The target is a bacterial DUF971 domain-containing protein.

Target sequence: MPIPALIIPLMEEKALRLLWDDDQISTYPFPYLRGWCPCAGCQGHSGDRQFIKVENPQLATIKPVGNYALNLGWHDGHDTGIYTFEFLRTLSEEVAAFNAAAAER

Starting minibinder: DLFELIAESLDRFLKLLFRRGADDPELKKLYEEYRKEIEEVRKKKGKDRIREIFEVQMKYYKEFRSLSKDPRLIRYASIGIEVVEMFIEKLENQ

A model of the two together, with the target as the first chain:
Amino acid sequence: MPIPALIIPLMEEKALRLLWDDDQISTYPFPYLRGWCPCAGCQGHSGDRQFIKVENPQLATIKPVGNYALNLGWHDGHDTGIYTFEFLRTLSEEVAAFNAAAAER
Amino acid sequence: DLFELIAESLDRFLKLLFRRGADDPELKKLYEEYRKEIEEVRKKKGKDRIREIFEVQMKYYKEFRSLSKDPRLIRYASIGIEVVEMFIEKLENQ
């Protein structure tokens, strides 16, 4: 299982960039990361993943959780999301559609 | 807090580069110098500690890049330099 080798909060670009130890690079816009927050409060229901639109989220904290996840905290005080490296890898595979929509502005 | 996380991430990335370059005796020697210098800076207290950590990391990313014979590792060292420069600039701009 690849793990992050370099964690880069791009605060002006409003994105988190990860360089993985298998040489892959993932870039996650803050609205994308916040929208897919995996915490129970955001997902609420048993079942399908739900994307939640949050206006202009800003990353405030990044805390390692064991050797398997990152806890991301946001400036609005939301800090309950624990993003496993496996989940972040899955999100990286799906981000192209999100980035394509953002680039059309 | 965020700067501490970034310094730890940059340390981990530099160690990864040294591990991938471990067959080169000059890079192996350079790593031992980095370990000694970075540990001394980490023990310091004061407002300039985190900036001094970034300065040491910048030095060793640059020296790694100059000694490495692997173009992939040279590119990754350049990424490390750019990230360190970004966060030094952020410290200065508050």
């Amino acid at each position: 299982m690849p793990i992050p080798a370099l964690i880069i909060p791009l605060m002006e670009e409003k994105a988190l960039r990860l360089l993985w130890d298998d040489d892959q690079i993932s870039t996650y816009p803050f609205p994308y990361l916040r929208g897919w927050c995996p915490c129970a409060g955001c997902q609420g229901h048993s079942g399908d993943r739900q994307f939640i639109k949050v206006e202009n989220p800003q990353l405030a904290t990044i805390k390692p959780v064991g050797n398997y996840a990152l806890n991301l905290g946001w400036h609005d005080g939301h800090d309950t999301g624990i993003y496993t490296f496996e989940f972040l890898r899955t999100l990286s595979e799906e981000v192209a559609a999100f980035n394509a929509a953002a680039a059309e502005r | 807090d965020l700067f501490e996380l970034i310094a730890e991430s940059l340390d981990r990335f530099l160690k990864l580069l040294f591990r991938r370059g471990a067959d080169d005796p000059e890079l192996k020697k350079l790593y031992e110098e980095y370990r000694k210098e970075i540990e001394e800076v980490r023990k310091k207290k004061g407002k300039d500690r985190i900036r001094e950590i970034f300065e040491v990391q910048m030095k060793y990313y640059k020296e790694f890049r100059s000694l490495s014979k692997d173009p992939r590792l040279i590119r990754y060292a350049s990424i490390g330099i750019e990230v360190v420069e970004m966060f030094i600039e952020k410290l200065e701009n508050q």

All structures here were computed, and every statement about binding rests on a prediction rather than a measurement.

The first mutant carried K47R, in a binder loop where the lysine had no steady contact with the target. The predicted effect was neutral, and the starting design remained the parent, the best design so far. The arginine also found no partner, although elsewhere binder I79 met target L19 and binder F87 left target P9.

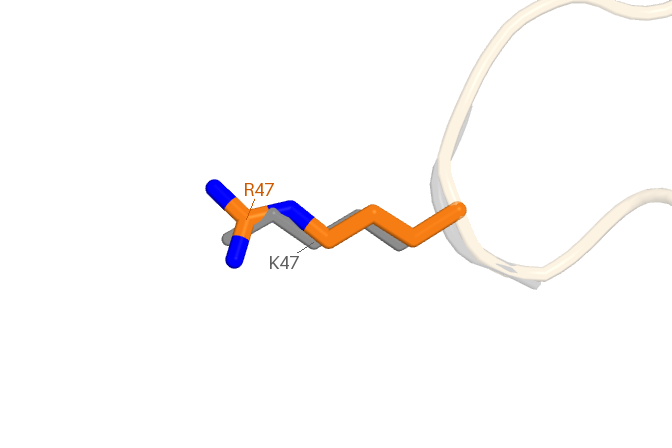
K47R, with the old binder laid onto the new pose and no target residue near enough to draw; close-ups show old side chains in gray, new ones in orange and target residues in blue. The close-ups each come from a single predicted structure, whose polar contacts are dashed; the text follows the consensus of the predictions, so the two can differ.

D1N+L10V changed the binder's first residue, which had no lasting contact, and a helix 1 leucine that rested against target L6. The pair was computed to be strongly unfavorable, and the mutant could not be placed reliably on the target. The shorter valine may have fallen short of L6, though neither replacement was tested alone.

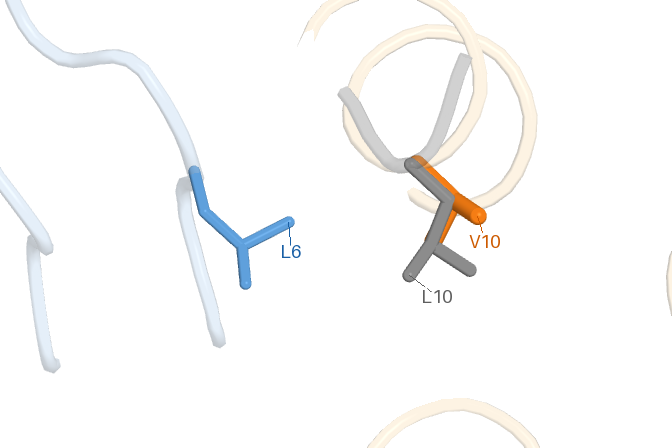
L10V beside target L6.

In S9K+K90R, the binder's serine had donated or accepted a hydrogen bond at the backbone of target I7, while its lysine only grazed target E12. The predicted effect was strongly negative, with no dependable binding mode. A long lysine is probably a poor substitute for a small hydroxyl held against the backbone, but K90R may have contributed.

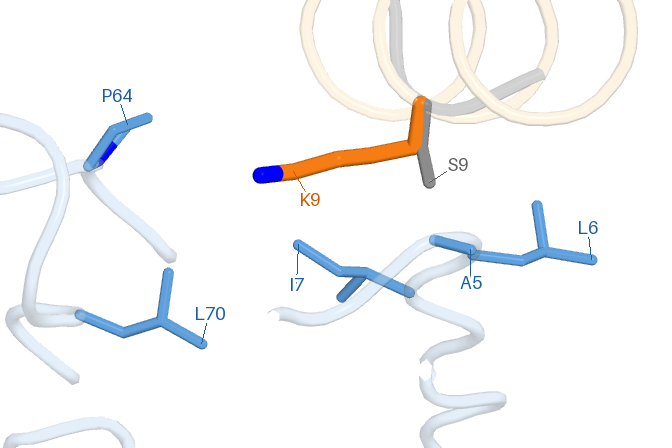
S9K, with the mutant laid onto the parent's pose, near target A5, L6, I7, P64 and L70.

L5N+Y76R replaced a leucine lying against target I62 and a helix 4 tyrosine lying against target L19 and D23. Predicted binding was essentially unchanged, so the parent was retained. Binder N5 still touched I62 and hydrogen-bonded to its backbone, R76 formed a salt bridge with target D23, and binder I79 met target L19. The polar contacts may have offset the loss of nonpolar surface.

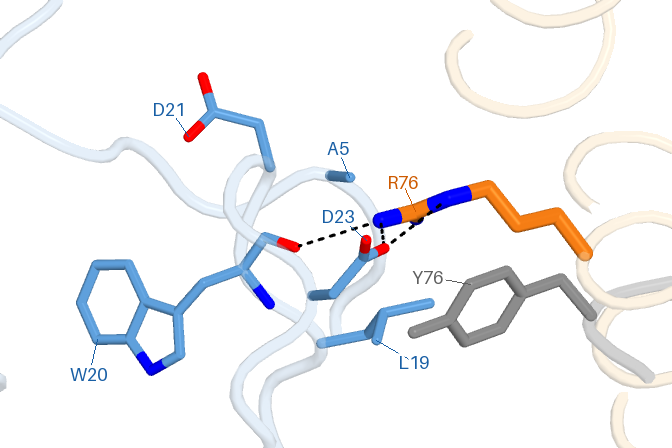
Y76R among target A5, L19, W20, D21 and D23.

S9R+F13I altered the serine bonded to target I7 along with a phenylalanine nestled among target A5, L6 and L19. This combination was computed to be highly unfavorable, and its placement was uncertain. Either loss could account for that, since arginine is much bulkier than serine and isoleucine lacks the reach and flat face of a ring.

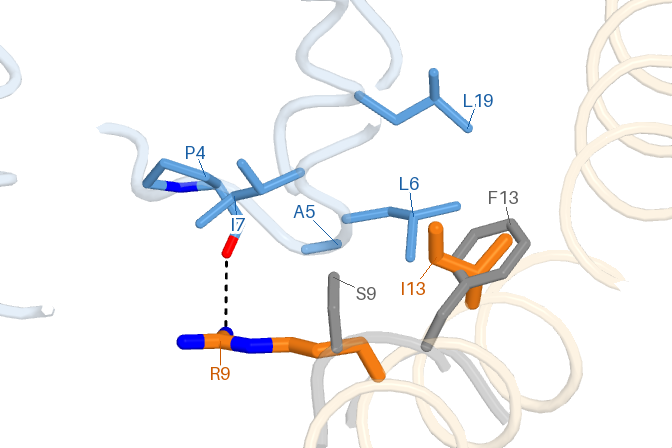
S9R+F13I near target P4, A5, L6, I7 and L19.

M86Y acted on a helix 4 methionine in contact with target L10. Its computed effect was negligible, and it was not carried forward. The tyrosine kept that contact and hydrogen-bonded to target E13, while binder L2, F87 and K90 reached target A60, I8 and E12, respectively. Additional contacts evidently did not guarantee a better prediction.

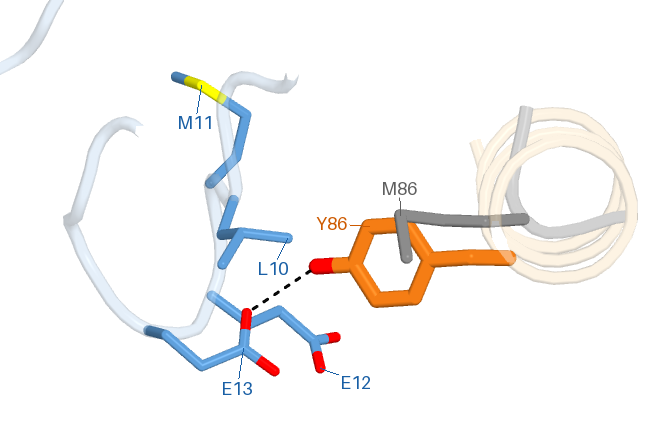
M86Y beside target L10, M11, E12 and E13.

R20K+V83W involved an arginine hydrogen-bonded to the backbone of target D21 and a valine set against target I8. The predicted effect was negative, and no trustworthy pose emerged. Lysine keeps the charge but has less reach and fewer hydrogen-bond donors, while tryptophan may be too large for the valine's place. Their shares could not be separated.

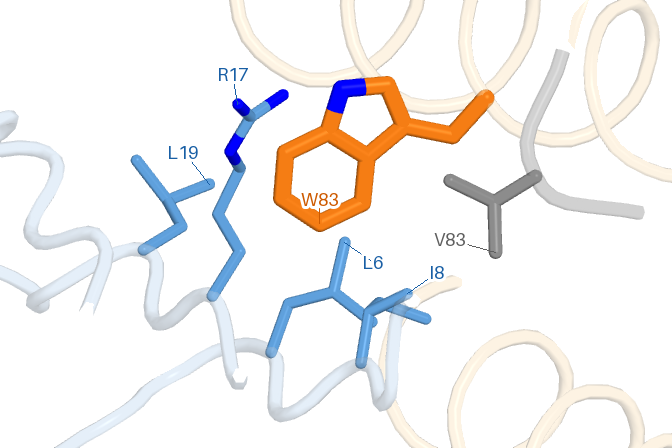
V83W near target L6, I8, R17 and L19.

R20E changed that same arginine, the partner of target D21, on its own. Reversing the charge was computed to be very unfavorable and left the binding mode unresolved. Glutamate cannot donate the arginine's hydrogen bond, and it was probably repelled by the acidic target residues D21 and D23.

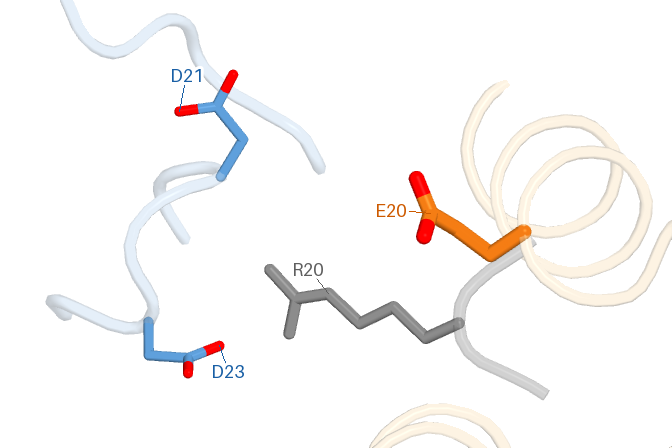
R20E with target D21 and D23.

S9I+F13M returned to the serine at the backbone of target I7 and the ring against target A5, L6 and L19. The predicted effect was large and negative, without a credible pose. Isoleucine has no hydroxyl, and flexible methionine may fill the nonpolar patch less well than phenylalanine.

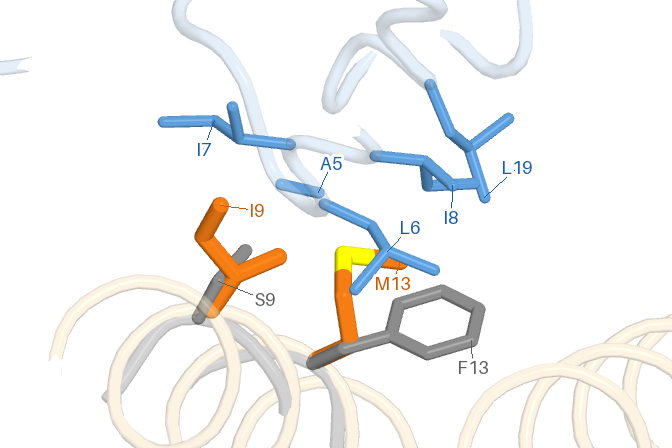
S9I+F13M, with the mutant laid onto the parent's pose, near target A5, L6, I7, I8 and L19.

L5Y+S9R replaced the leucine touching target I62 and, one helical turn away, the serine bonded to target I7. Together they were computed to be strongly unfavorable, and the complex could not be modelled with confidence. Loss of the serine was the likelier cause, given the earlier mutants at that position, although the tyrosine could have added crowding.

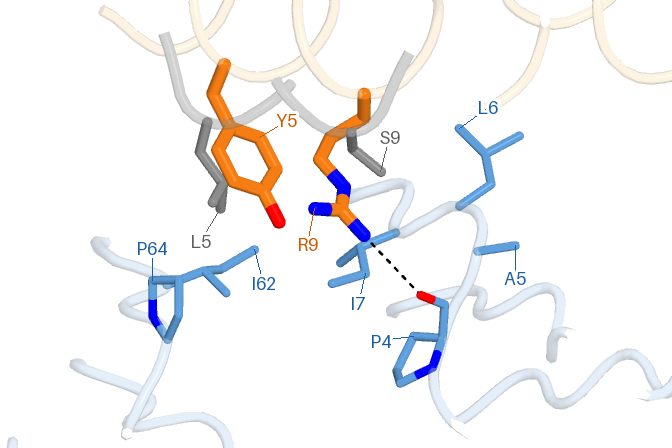
L5Y+S9R near target P4, A5, L6, I7, I62 and P64.

I6V removed one carbon from a helix 1 side chain that leaned on target P9. The predicted effect was positive, and this mutant became the parent. Valine preserved the contact with P9, so the contacts alone did not explain the gain. The smaller branched side chain may simply have fitted the proline ring more comfortably.

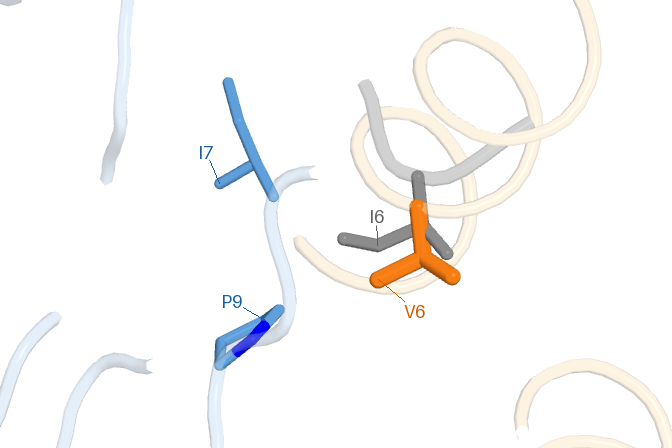
I6V beside target I7 and P9.

With V6 in place, M86K+F87W changed neighboring helix 4 residues that touched target L10 and P9, respectively. The pair was computed to be favorable, and both replacements passed into the new parent. Binder K86 only brushed target E12, but W87 spanned target P9 and M11. Binder L2 also gained contact with target T61, and binder L5 with target I7. The broader ring was a plausible source of the gain, though it was never tested apart from the lysine.

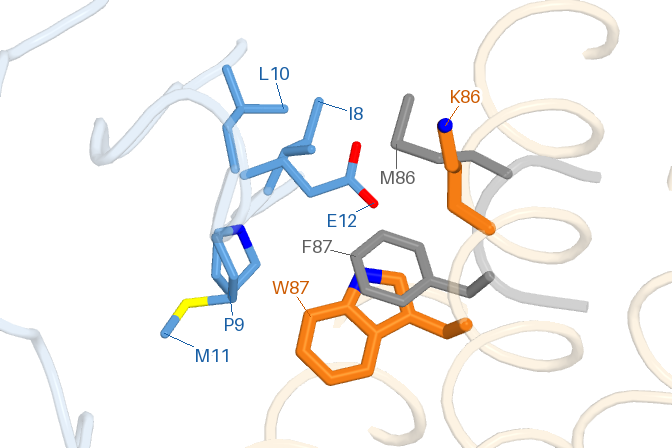
M86K+F87W along target I8, P9, L10, M11 and E12.

V6A shortened the binder side chain resting on target P9 once more. Here the predicted effect was sharply negative. Alanine made no steady contact, and binder W87 lost target M11. Taken with I6V, this suggested a narrow size preference, with valine long enough to reach the proline and isoleucine a little larger than ideal.

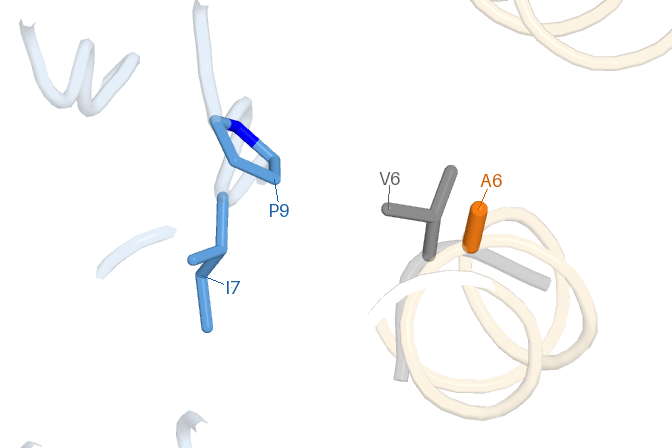
V6A beside target I7 and P9.

I79F put a ring in place of a helix 4 isoleucine that made only faint contact with target L6. The replacement was computed to be highly unfavorable. The phenylalanine reached target L19, but binder L2 lost target A60 and binder W87 lost target M11. The extra bulk may have shifted the binder, trading established contacts for a local one.

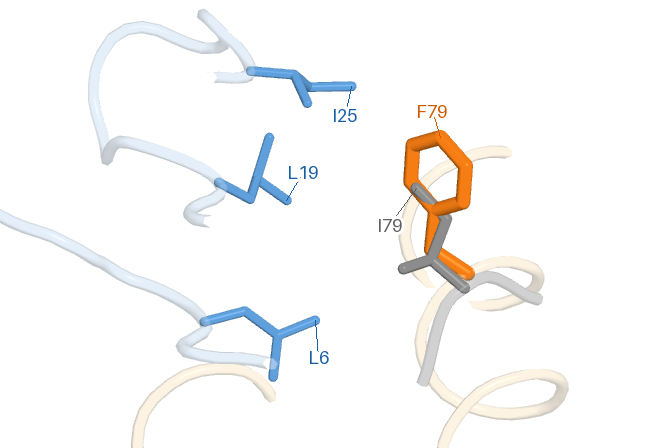
I79F among target L6, L19 and I25.

In D1R+Y76F, the aspartate had just skimmed target T61, whereas the tyrosine lay against target L19 and D23 and, in this parent, hydrogen-bonded to D23. The predicted effect was strongly negative, and the binder's position became uncertain. Tyrosine and the arginine tried earlier could both offer target D23 a polar partner, which phenylalanine cannot. That fitted the result, but a role for D1R could not be excluded.

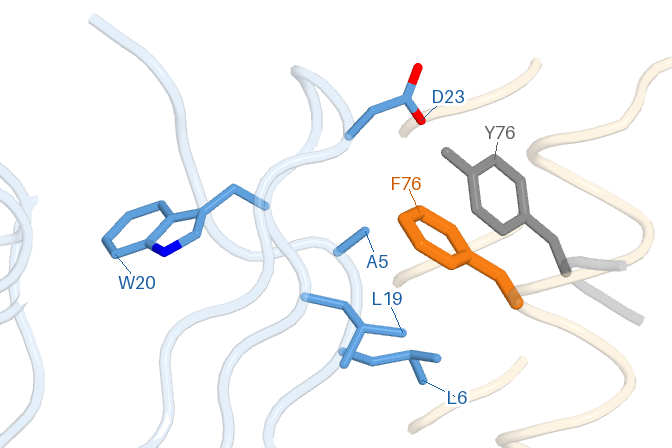
Y76F near target A5, L6, L19, W20 and D23.

S9A+K90R removed the hydroxyl bonded to the backbone of target I7 and replaced a lysine that lightly touched target M11. The computed effect was again large and negative, with no reliable pose. Because alanine adds no bulk, the result pointed to the hydrogen bond itself, although K90R was again present.

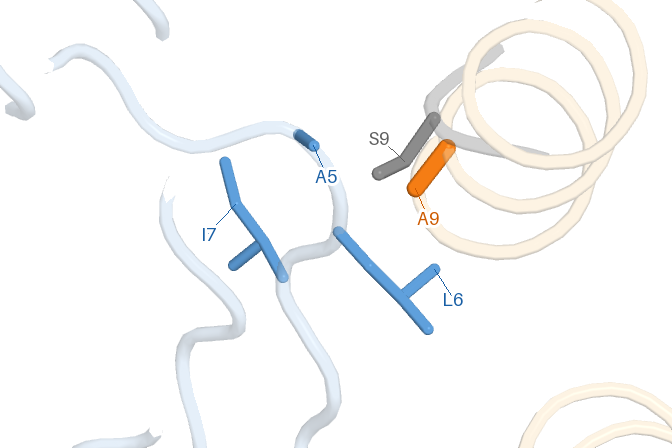
S9A beside target A5, L6 and I7.

L5M+D23S combined a change to the leucine contacting target I7 and I62 with one at the binder's own D23, a loop residue without a steady partner. The predicted effect was positive, and the mutant became the parent. Binder M5 kept both contacts and extended to target P9, while S23 stayed clear of the interface. The longer, flexible methionine probably filled this nonpolar site better, though an indirect effect of D23S remained possible.

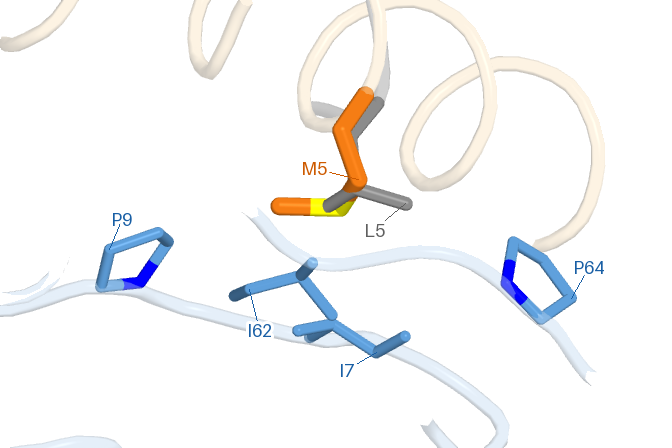
L5M among target I7, P9, I62 and P64.

That mutant was the best design overall. It carried L5M+I6V+D23S+M86K+F87W, and was computed to be far more favorable than the starting design, with a confidently modelled interface.

Final minibinder: DLFEMVAESLDRFLKLLFRRGASDPELKKLYEEYRKEIEEVRKKKGKDRIREIFEVQMKYYKEFRSLSKDPRLIRYASIGIEVVEKWIEKLENQ

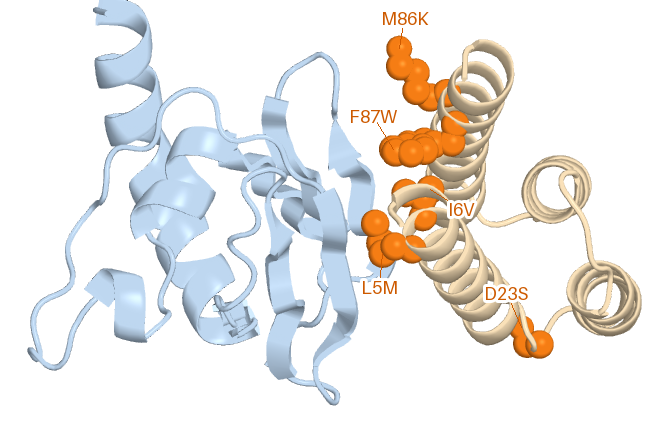
The final complex, with the target in pale blue, the binder in pale orange and side chains that differ from the start as orange spheres.

For this target, the predictions favored nonpolar side chains of well-matched size along helices 1 and 4. Binder M5, V6 and W87 gathered around target P9, with L2 covering target M11 and A60 through I62. Binder L10 and the aromatic F13 covered target L6 and its surroundings, and the compact V83 met target I8.

They also favored particular polar partners: a serine at binder position 9 for the backbone of target I7, an arginine at 20 for target D21 and D23, and R72 plus a hydrogen-bond donor at 76 for target D23. Binder K90 ended in a salt bridge with target E12.

The clearest things to avoid, by these predictions, were an acid at binder position 20, a side chain as small as alanine at 6, and a bulky ring at 79. Every mutant lacking S9 also fared much worse, as did those replacing L10 or F13, though each of these carried a second replacement.